Student: A methionine in a loop stands out at this site on the target, a DUF7674 family protein from Listeria. How does the nanobody meet it?

Target: MTSEELNQRLLKNFPHLEESYQIEINWQDGDATGSQIVYSDIFTPFVTKSILSMNDQAVKTIFSFVEEILQLNDVYCTEVITVSVLENIQDLLQEESWAKDYMGNRTRELMMMLD

Starting nanobody: QVQLQESGGGLVQAGGSLRLSCTYSGQTSDIDALGWFRQAPGKERETVATIGYGGGFTQYADAVKGRFTISRDNAKDTVYLEMNSLKPEDTAVYYCASRRVSGRRLIVDNWGQGTQVTVSS

The two are predicted to dock like this:
């Protein structure tokens, strides 16, 4: 899967991120901006806010999306989720353990490997 | 700014019940979470209960688990604290507060004026 395809999947599932995305890619390579940058700068802050505000509905949707991406069995997609998302929130999930209850099986397996 | 007004405090006998209400208004889109806090004489203010964005997720201090219930009615812009099996140790001024995410923390943004709860033995 290309970075453009993976970035568009994010915006399709979370349309409210479109404005932040457009600002980000303007500083980067436009539509060719790599997904590790987009996910770390756009998606992960949204994940962090959703967990901190105890927005359980958003957290459910977030981890449903993450699980769907991991189920693609794509090396690039898995690396983006691991490096740009899960590694960046690992310490937050230790403090806010309720959020782990919304993870799918593939996500839980990947989190265990990061320990 | 978010404005908060508490009501429902009073004097109650041990084992009794009270329901506190807190109506919030103003820039309510800035609210990421809502909470009840309390301060007993000679003690620091402590968290009692927190309700997350959307009203579906709740957290409680250990001392009140199973006795207190926080809830939120978004149609009425009101958060409640249902207090059951009250103990003299629950005697305090109870505060409603709005909370906002700032960086990687959930901070108190504004406080209500407080309502007194007194539990007699």
């Amino acid at each position: 899967m290309t970075s453009e395809e993976l970035n568009q999947r994010l915006l399709k599932n979370f349309p409210h991120l479109e404005e932040s995305y457009q600002i980000e890619i303007n500083w980067q390579d436009g539509d060719a901006t790599g997904s590790q940058i987009v996910y770390s700068d756009i998606f992960t802050p949204f994940v962090t806010k959703s967990i901190l505000s105890m927005n359980d509905q958003a957290v459910k949707t977030i981890f449903s999306f993450v699980e769907e991406i991991l189920q693609l069995n794509d090396v690039y997609c898995t690396e983006v989720i691991t490096v740009s998302v899960l590694e960046n929130i690992q310490d937050l999930l230790q403090e806010e353990s309720w959020a782990k209850d919304y993870m799918g099986n593939r996500t839980r397996e990947l989190m265990m490997m990061l320990d | 700014q978010v404005q908060l007004q508490e009501s429902g405090g009073g004097l109650v006998q041990a084992g009794g019940s009270l329901r506190l209400s807190c109506t919030y208004s103003g820039q309510t889109s800035d609210i990421d979470a809502l909470g009840w806090f309390r301060q007993a004489p000679g003690k620091e203010r402590e968290t009692v209960a927190t309700i997350g964005y959307g009203g579906g997720f709740t957290q409680y201090a250990d001392a009140v688990k199973g006795r207190f219930t926080i809830s939120r009615d978004n149609a009425k812009d009101t958060v409640y604290l249902e207090m059951n099996s009250l103990k003299p140790e629950d005697t305090a001024v109870y505060y409603c507060a709005s909370r906002r995410v700032s960086g990687r923390r959930l901070i108190v943004d504004n406080w209500g004026q407080g309502t007194q709860v007194t539990v007699s033995s």

Tutor: Every structure and binding outcome here is computed, not measured. With each chain numbered sequentially, that methionine is target M54, and binder CDR2 residues T50, F57 and Q59 lie against it. F57 also touches target D56 and W98, while binder Y53 makes a backbone hydrogen bond with target S53. In CDR1, D32 forms a salt bridge with target K49. In CDR3, V101 rests on target K49, L52 and S53, and R104 pairs with target D91.

Student: What happens in the first round, with binder edits G52→P/F57→Y?

Tutor: The variant ranks far lower, so the starting design remains the incumbent. Binder G52 grazes target S53 and M54, where proline may crowd or distort the loop. The variant has no reliable placement, and the two edits' effects cannot yet be separated.

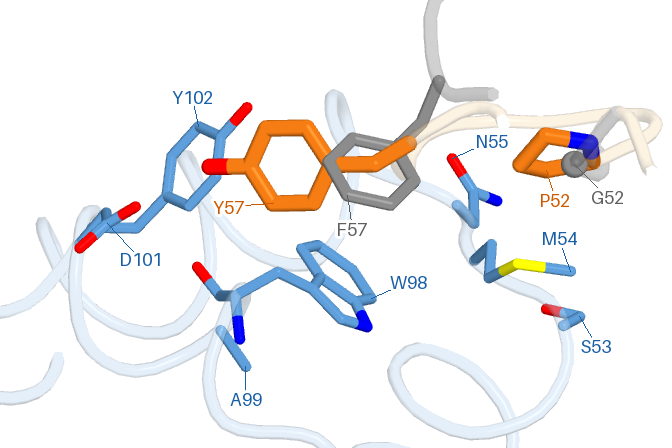
G52→P/F57→Y is overlaid on the earlier pose near target S53, M54 and W98, with old side chains gray, new ones orange and target residues blue. Each close-up shows one of several predicted models, with close polar atoms joined by dashes; the discussion ignores those that don't recur across predictions.

Student: What about D32→P/Y53→F?

Tutor: Computed binding goes down sharply. Proline touches target S53 and M54 but has no charge to pair with K49, and binder F53 makes no lasting contact. The nanobody shifts, also separating its V101 from target K49 and breaking R104's salt bridge.

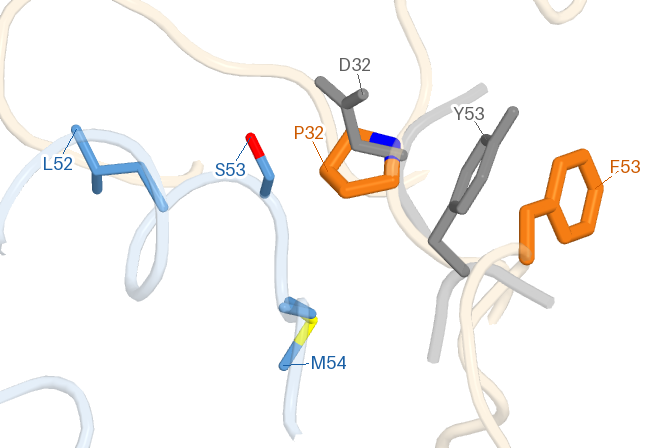
D32→P/Y53→F appears near target L52, S53 and M54, with the old binder overlaid on the new pose.

Student: And G52→D/Y53→N?

Tutor: It is far inferior by the score, with no dependable pose. Aspartate may put charge where there is little room, while asparagine removes the ring that lies against target N55.

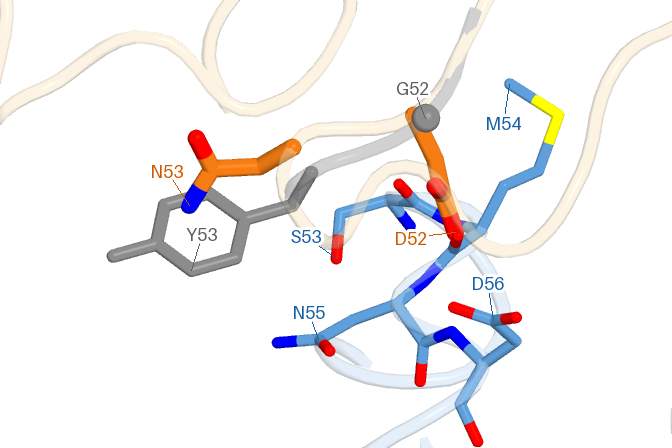
G52→D/Y53→N is overlaid on the earlier pose beside target S53, M54 and N55.

Student: How does G52→A/G103→S fare?

Tutor: It underperforms badly in silico. Both glycines skim the target, G103 at L52, and the variant cannot be placed with confidence. Even small side chains may be too much, though either edit could be responsible.

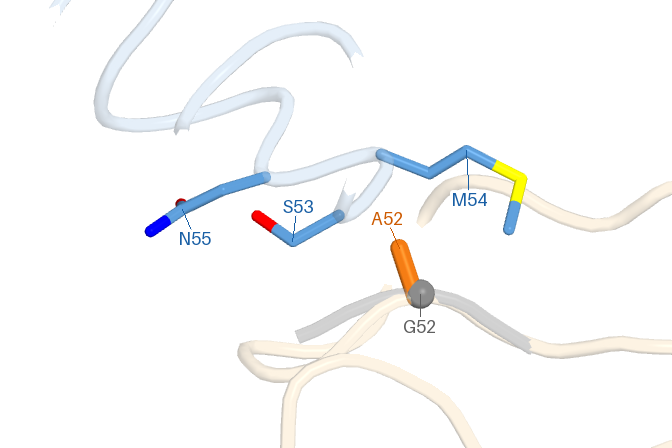
G52→A is superimposed on the earlier pose near target S53, M54 and N55.

Student: What does F57→Y do alone?

Tutor: It ranks higher and becomes the incumbent. Tyrosine keeps the packing against target M54, D56 and W98. Its hydroxyl may suit this partly polar patch, although no new contact explains the gain. This points to proline as the likely problem in the first round.

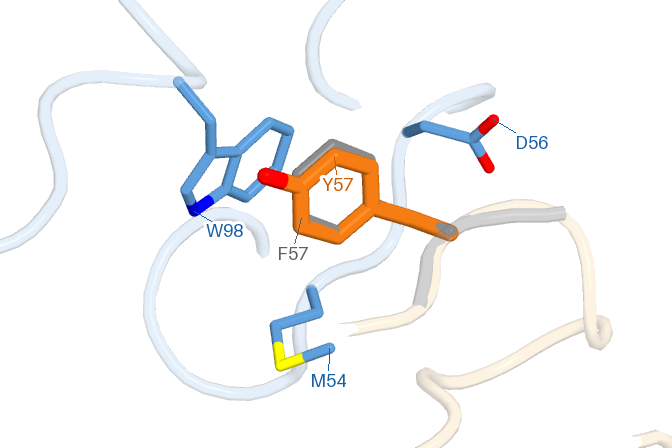
F57→Y is shown with target M54, D56 and W98.

Student: With Y57 carried forward, what about G56→L/L106→S?

Tutor: The pair is predicted to be strongly deleterious. In the incumbent, G56 brushes target D56 and L106 brushes target L52, but the variant has no trustworthy pose. Added bulk in CDR2 or lost hydrophobic support in CDR3 could account for that.

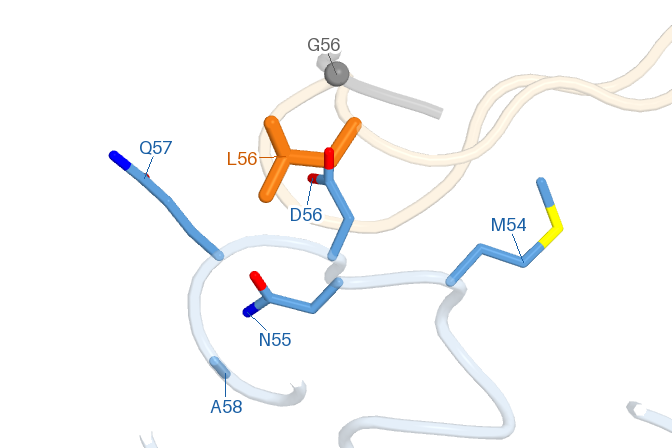
G56→L is overlaid on the earlier pose near target N55, D56 and Q57.

Student: And V101→D?

Tutor: Computed binding goes down steeply, and no convincing complex emerges. Valine lies against target K49, L52 and S53. Aspartate might seem a partner for that lysine, but it probably costs too much to strip water from a carboxylate beside the leucine.

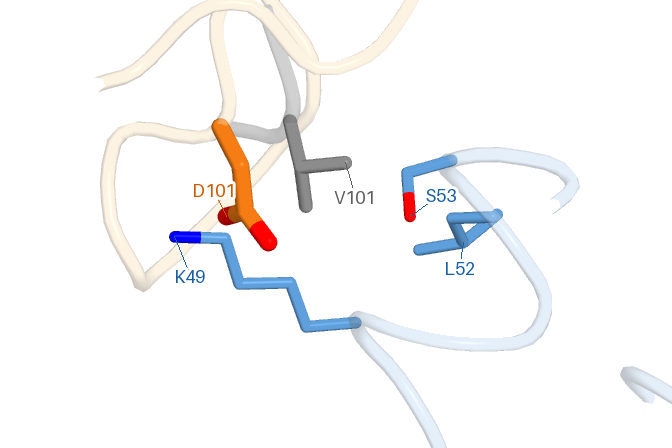
V101→D is superimposed on the earlier pose against target K49, L52 and S53.

Student: What comes of A33→P?

Tutor: It ranks far lower, with an uncertain placement. Alanine hardly touches target S53, so lost contact explains little. Proline may instead distort the binder's backbone beside D32.

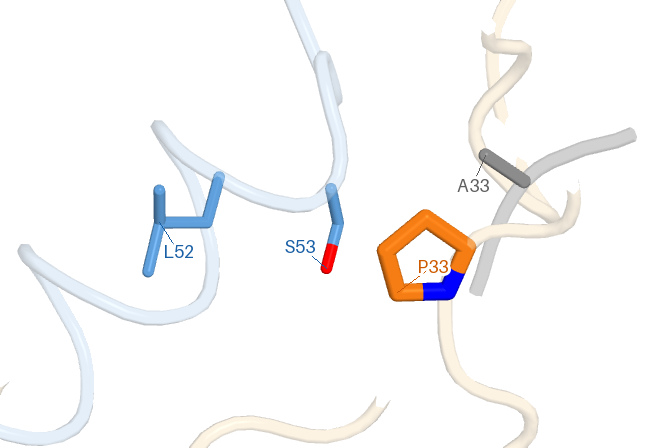
A33→P is shown near target L52 and S53.

Student: How about I51→T/Y57→F?

Tutor: That is inferior by the score. Binder position 51 still only grazes target M54, and the ring keeps its partners, but R104 loses its salt bridge to target D91. The decline fits the earlier preference for tyrosine, though threonine may contribute.

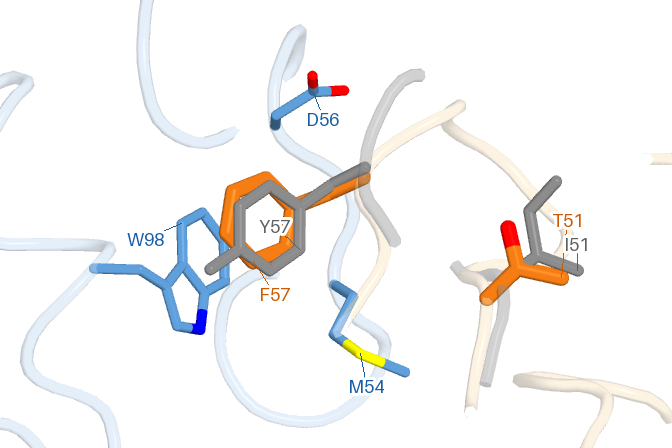
I51→T/Y57→F appears beside target M54, D56 and W98.

Student: What does G54→E/Y57→H give?

Tutor: It outperforms the incumbent in silico, and both edits are carried forward. Glutamate hydrogen-bonds to target N55, where glycine has no steady contact. Histidine keeps the ring packing against target M54, D56 and W98 and adds a backbone hydrogen bond with that aspartate. Either edit could supply the gain.

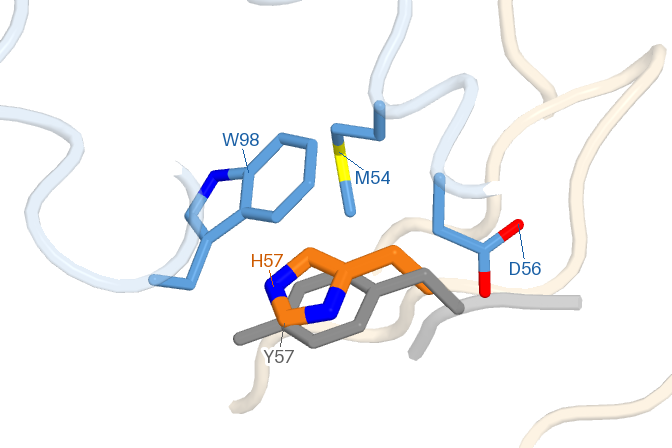
Y57→H is shown with target M54, D56 and W98.

Student: And G55→N?

Tutor: It is far inferior by the score and has no reliable pose. Binder G55 lightly touches target M54, N55 and D56. The turn may need glycine's unusual backbone angles, or simply lack room for a side chain.

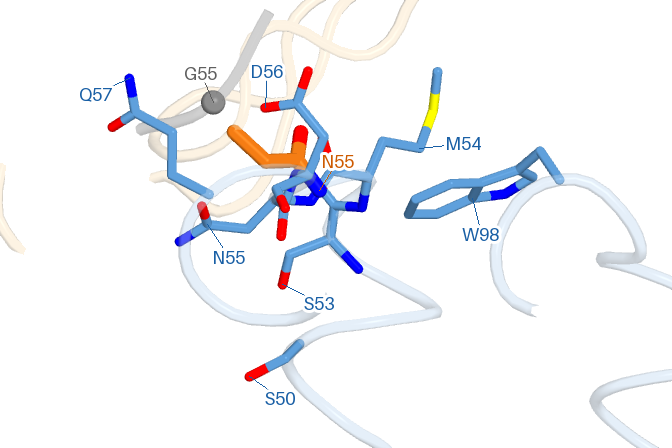
G55→N is overlaid on the earlier pose near target M54, N55 and D56.

Student: What about R105→G/L106→V in CDR3?

Tutor: Computed binding goes down a long way. Both positions still skim target L52, but valine no longer reaches target M54. Binder G56 loses its backbone hydrogen bond with target D56, while H57 gains one with M54. These CDR3 residues may therefore influence how CDR2 sits.

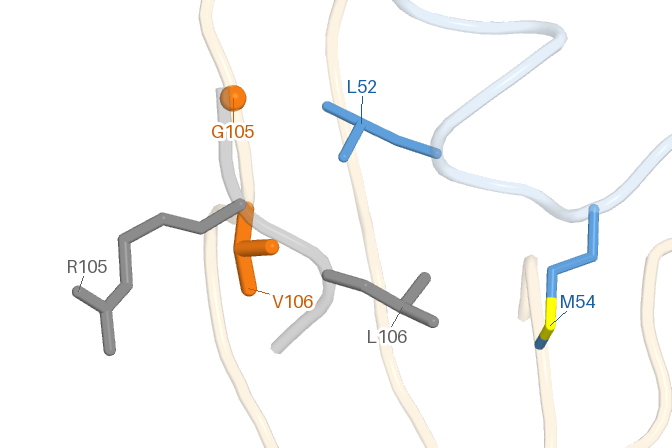
R105→G/L106→V appears beside target L52 and M54.

Student: How does G55→S compare with the incumbent?

Tutor: It ranks far lower, again without a credible placement. Even a small side chain fares poorly beside the target's M54 loop, which strengthens the case for glycine.

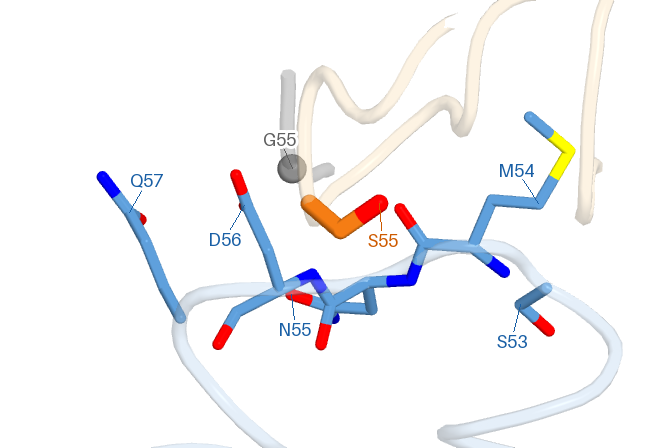
G55→S is superimposed on the earlier pose near target M54, N55 and D56.

Student: And E54→Q?

Tutor: It is predicted to be neutral, so glutamate stays. The hydrogen bond to target N55 fades to a light touch. Neither that bond nor the charge seems essential, which hints that histidine matters more in the earlier pair, without proving it.

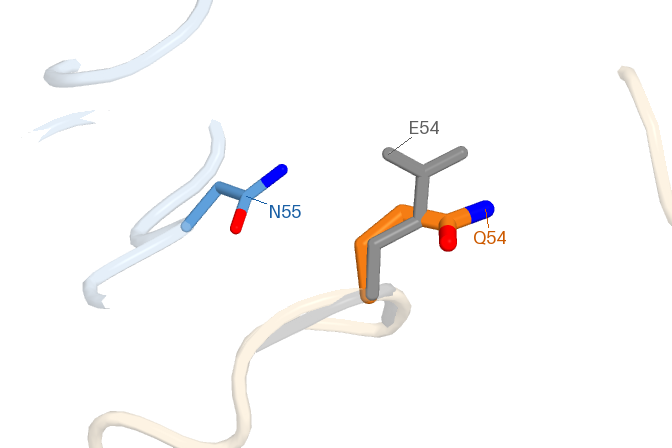
E54→Q is shown beside target N55.

Student: What does G103→R do?

Tutor: It ranks about level, and the incumbent stands. Arginine gives up glycine's faint contact with target L52 and probably faces solvent. Elsewhere, binder R104 gains packing against target T48, and H57 loses its hydrogen bond with target D56. This tolerance makes G52→A the likelier culprit in the round with G103→S.

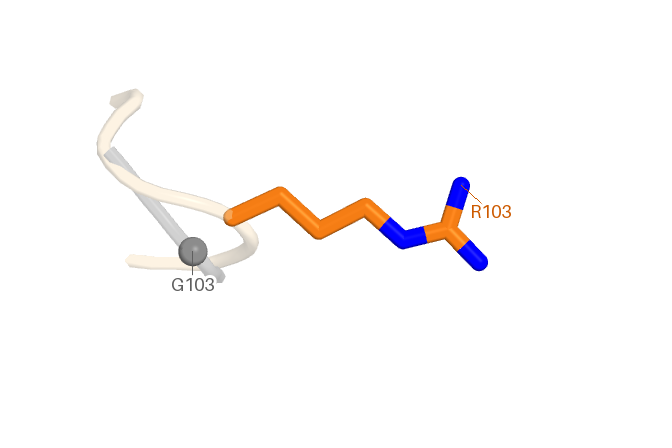
G103→R is shown with no target residue close enough to draw.

Student: What about T50→S/R99→M?

Tutor: The pair is superior by the score and becomes the incumbent. Serine lies against target M54 as threonine does, and neither residue at binder position 99 holds a target contact. H57 even loses its backbone hydrogen bond with target D56. The contacts do not explain the gain, and neither edit can take sole credit.

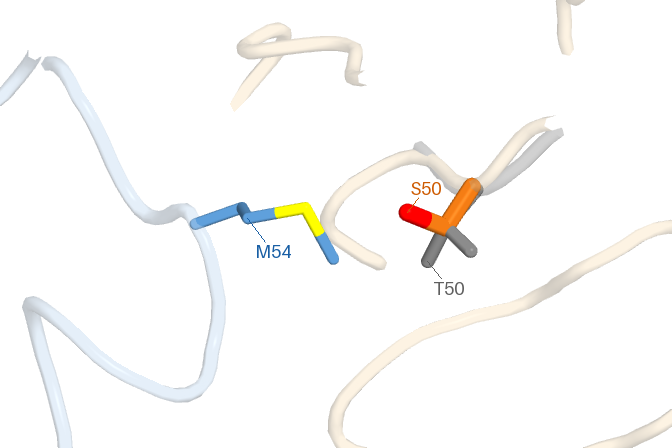
T50→S appears next to target M54.

Student: And D32→N/G52→M?

Tutor: It underperforms severely in silico, with no dependable pose. Asparagine removes the charge that pairs with target K49, while methionine adds bulk close to target S53 and M54. Either could be costly.

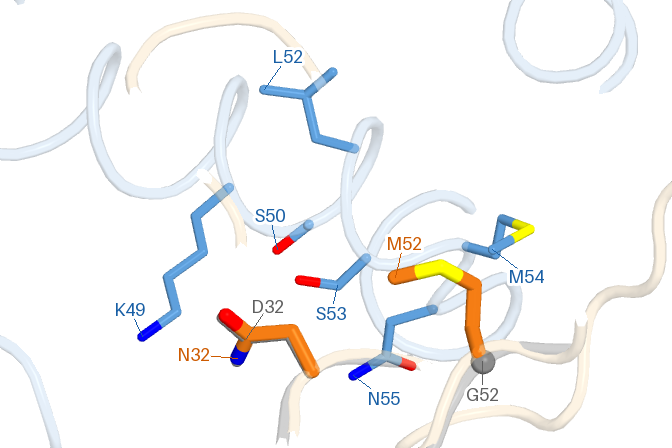
D32→N/G52→M is overlaid on the earlier pose near target K49, S53 and M54.

Student: How does G56→D/R104→I fare?

Tutor: Computed binding is about unchanged, and neither edit is kept. The new aspartate retains the backbone hydrogen bond with target D56, so glycine seems unnecessary there. Isoleucine trades arginine's hydrogen bond to the backbone of target N88 for a slight touch on target L52. Opposing effects could be cancelling.

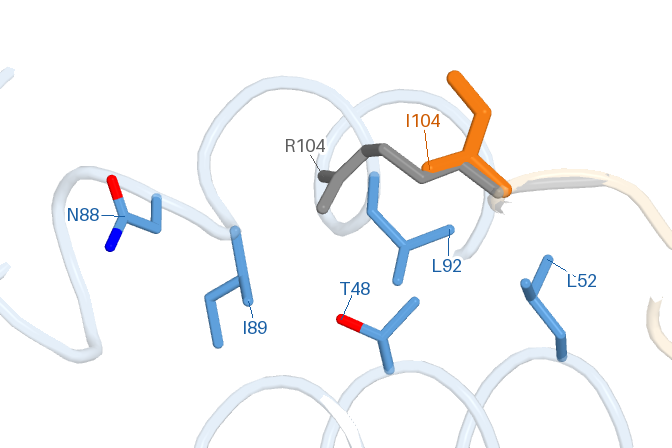
R104→I is shown among target T48, L52, N88 and L92.

Student: What happens with G55→D/L106→I?

Tutor: It is predicted to be highly deleterious, and its placement is unresolved. Binder L106 only brushes target L52 and M54, and isoleucine is a conservative replacement. Given the asparagine and serine results, losing G55 is the likelier cause.

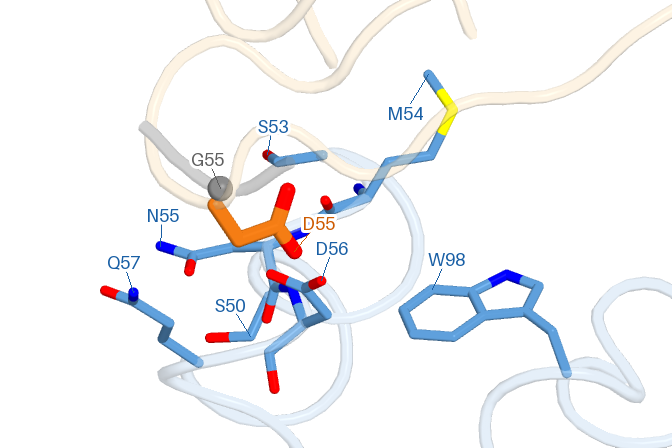
G55→D is superimposed on the earlier pose near target M54, N55 and D56.

Student: Which design is best overall?

Tutor: The one carrying T50→S/G54→E/F57→H/R99→M. It ranks far higher than the start, and its interface is predicted with confidence.

Its sequence: QVQLQESGGGLVQAGGSLRLSCTYSGQTSDIDALGWFRQAPGKERETVASIGYEGGHTQYADAVKGRFTISRDNAKDTVYLEMNSLKPEDTAVYYCASMRVSGRRLIVDNWGQGTQVTVSS

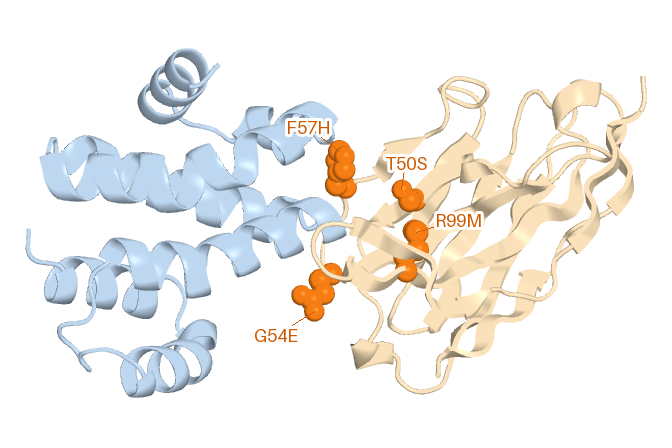
The whole final complex shows the target in pale blue and the binder in pale orange, with side chains that differ from the start as orange spheres.

Student: So what does this target want from a binder?

Tutor: The predictions favor surrounding target M54 with a small side chain at binder position 50, glutamine at 59 and an aromatic ring at 57, preferably a polar one. In the best design, H57 also lies against target D56 and W98, and Q59 hydrogen-bonds to target E96. Backbone hydrogen bonds join binder G56 to target D56 and H57 to M54.

Along the neighboring helix, they favor an acidic residue at binder position 32 for target K49, though it is never edited alone, and a nonpolar one at 101 against target K49 and L52. Binder R104 reaches the backbone of target N88 but appears replaceable, as do E54 and G103.

They also favor keeping glycine at binder position 55 and probably at 52, where every replacement comes with a second edit. The things to avoid are proline at 32 or 33, aspartate at 101, and trimming R105 and L106 together. Even a residue that scarcely touches the target can matter greatly to predicted binding.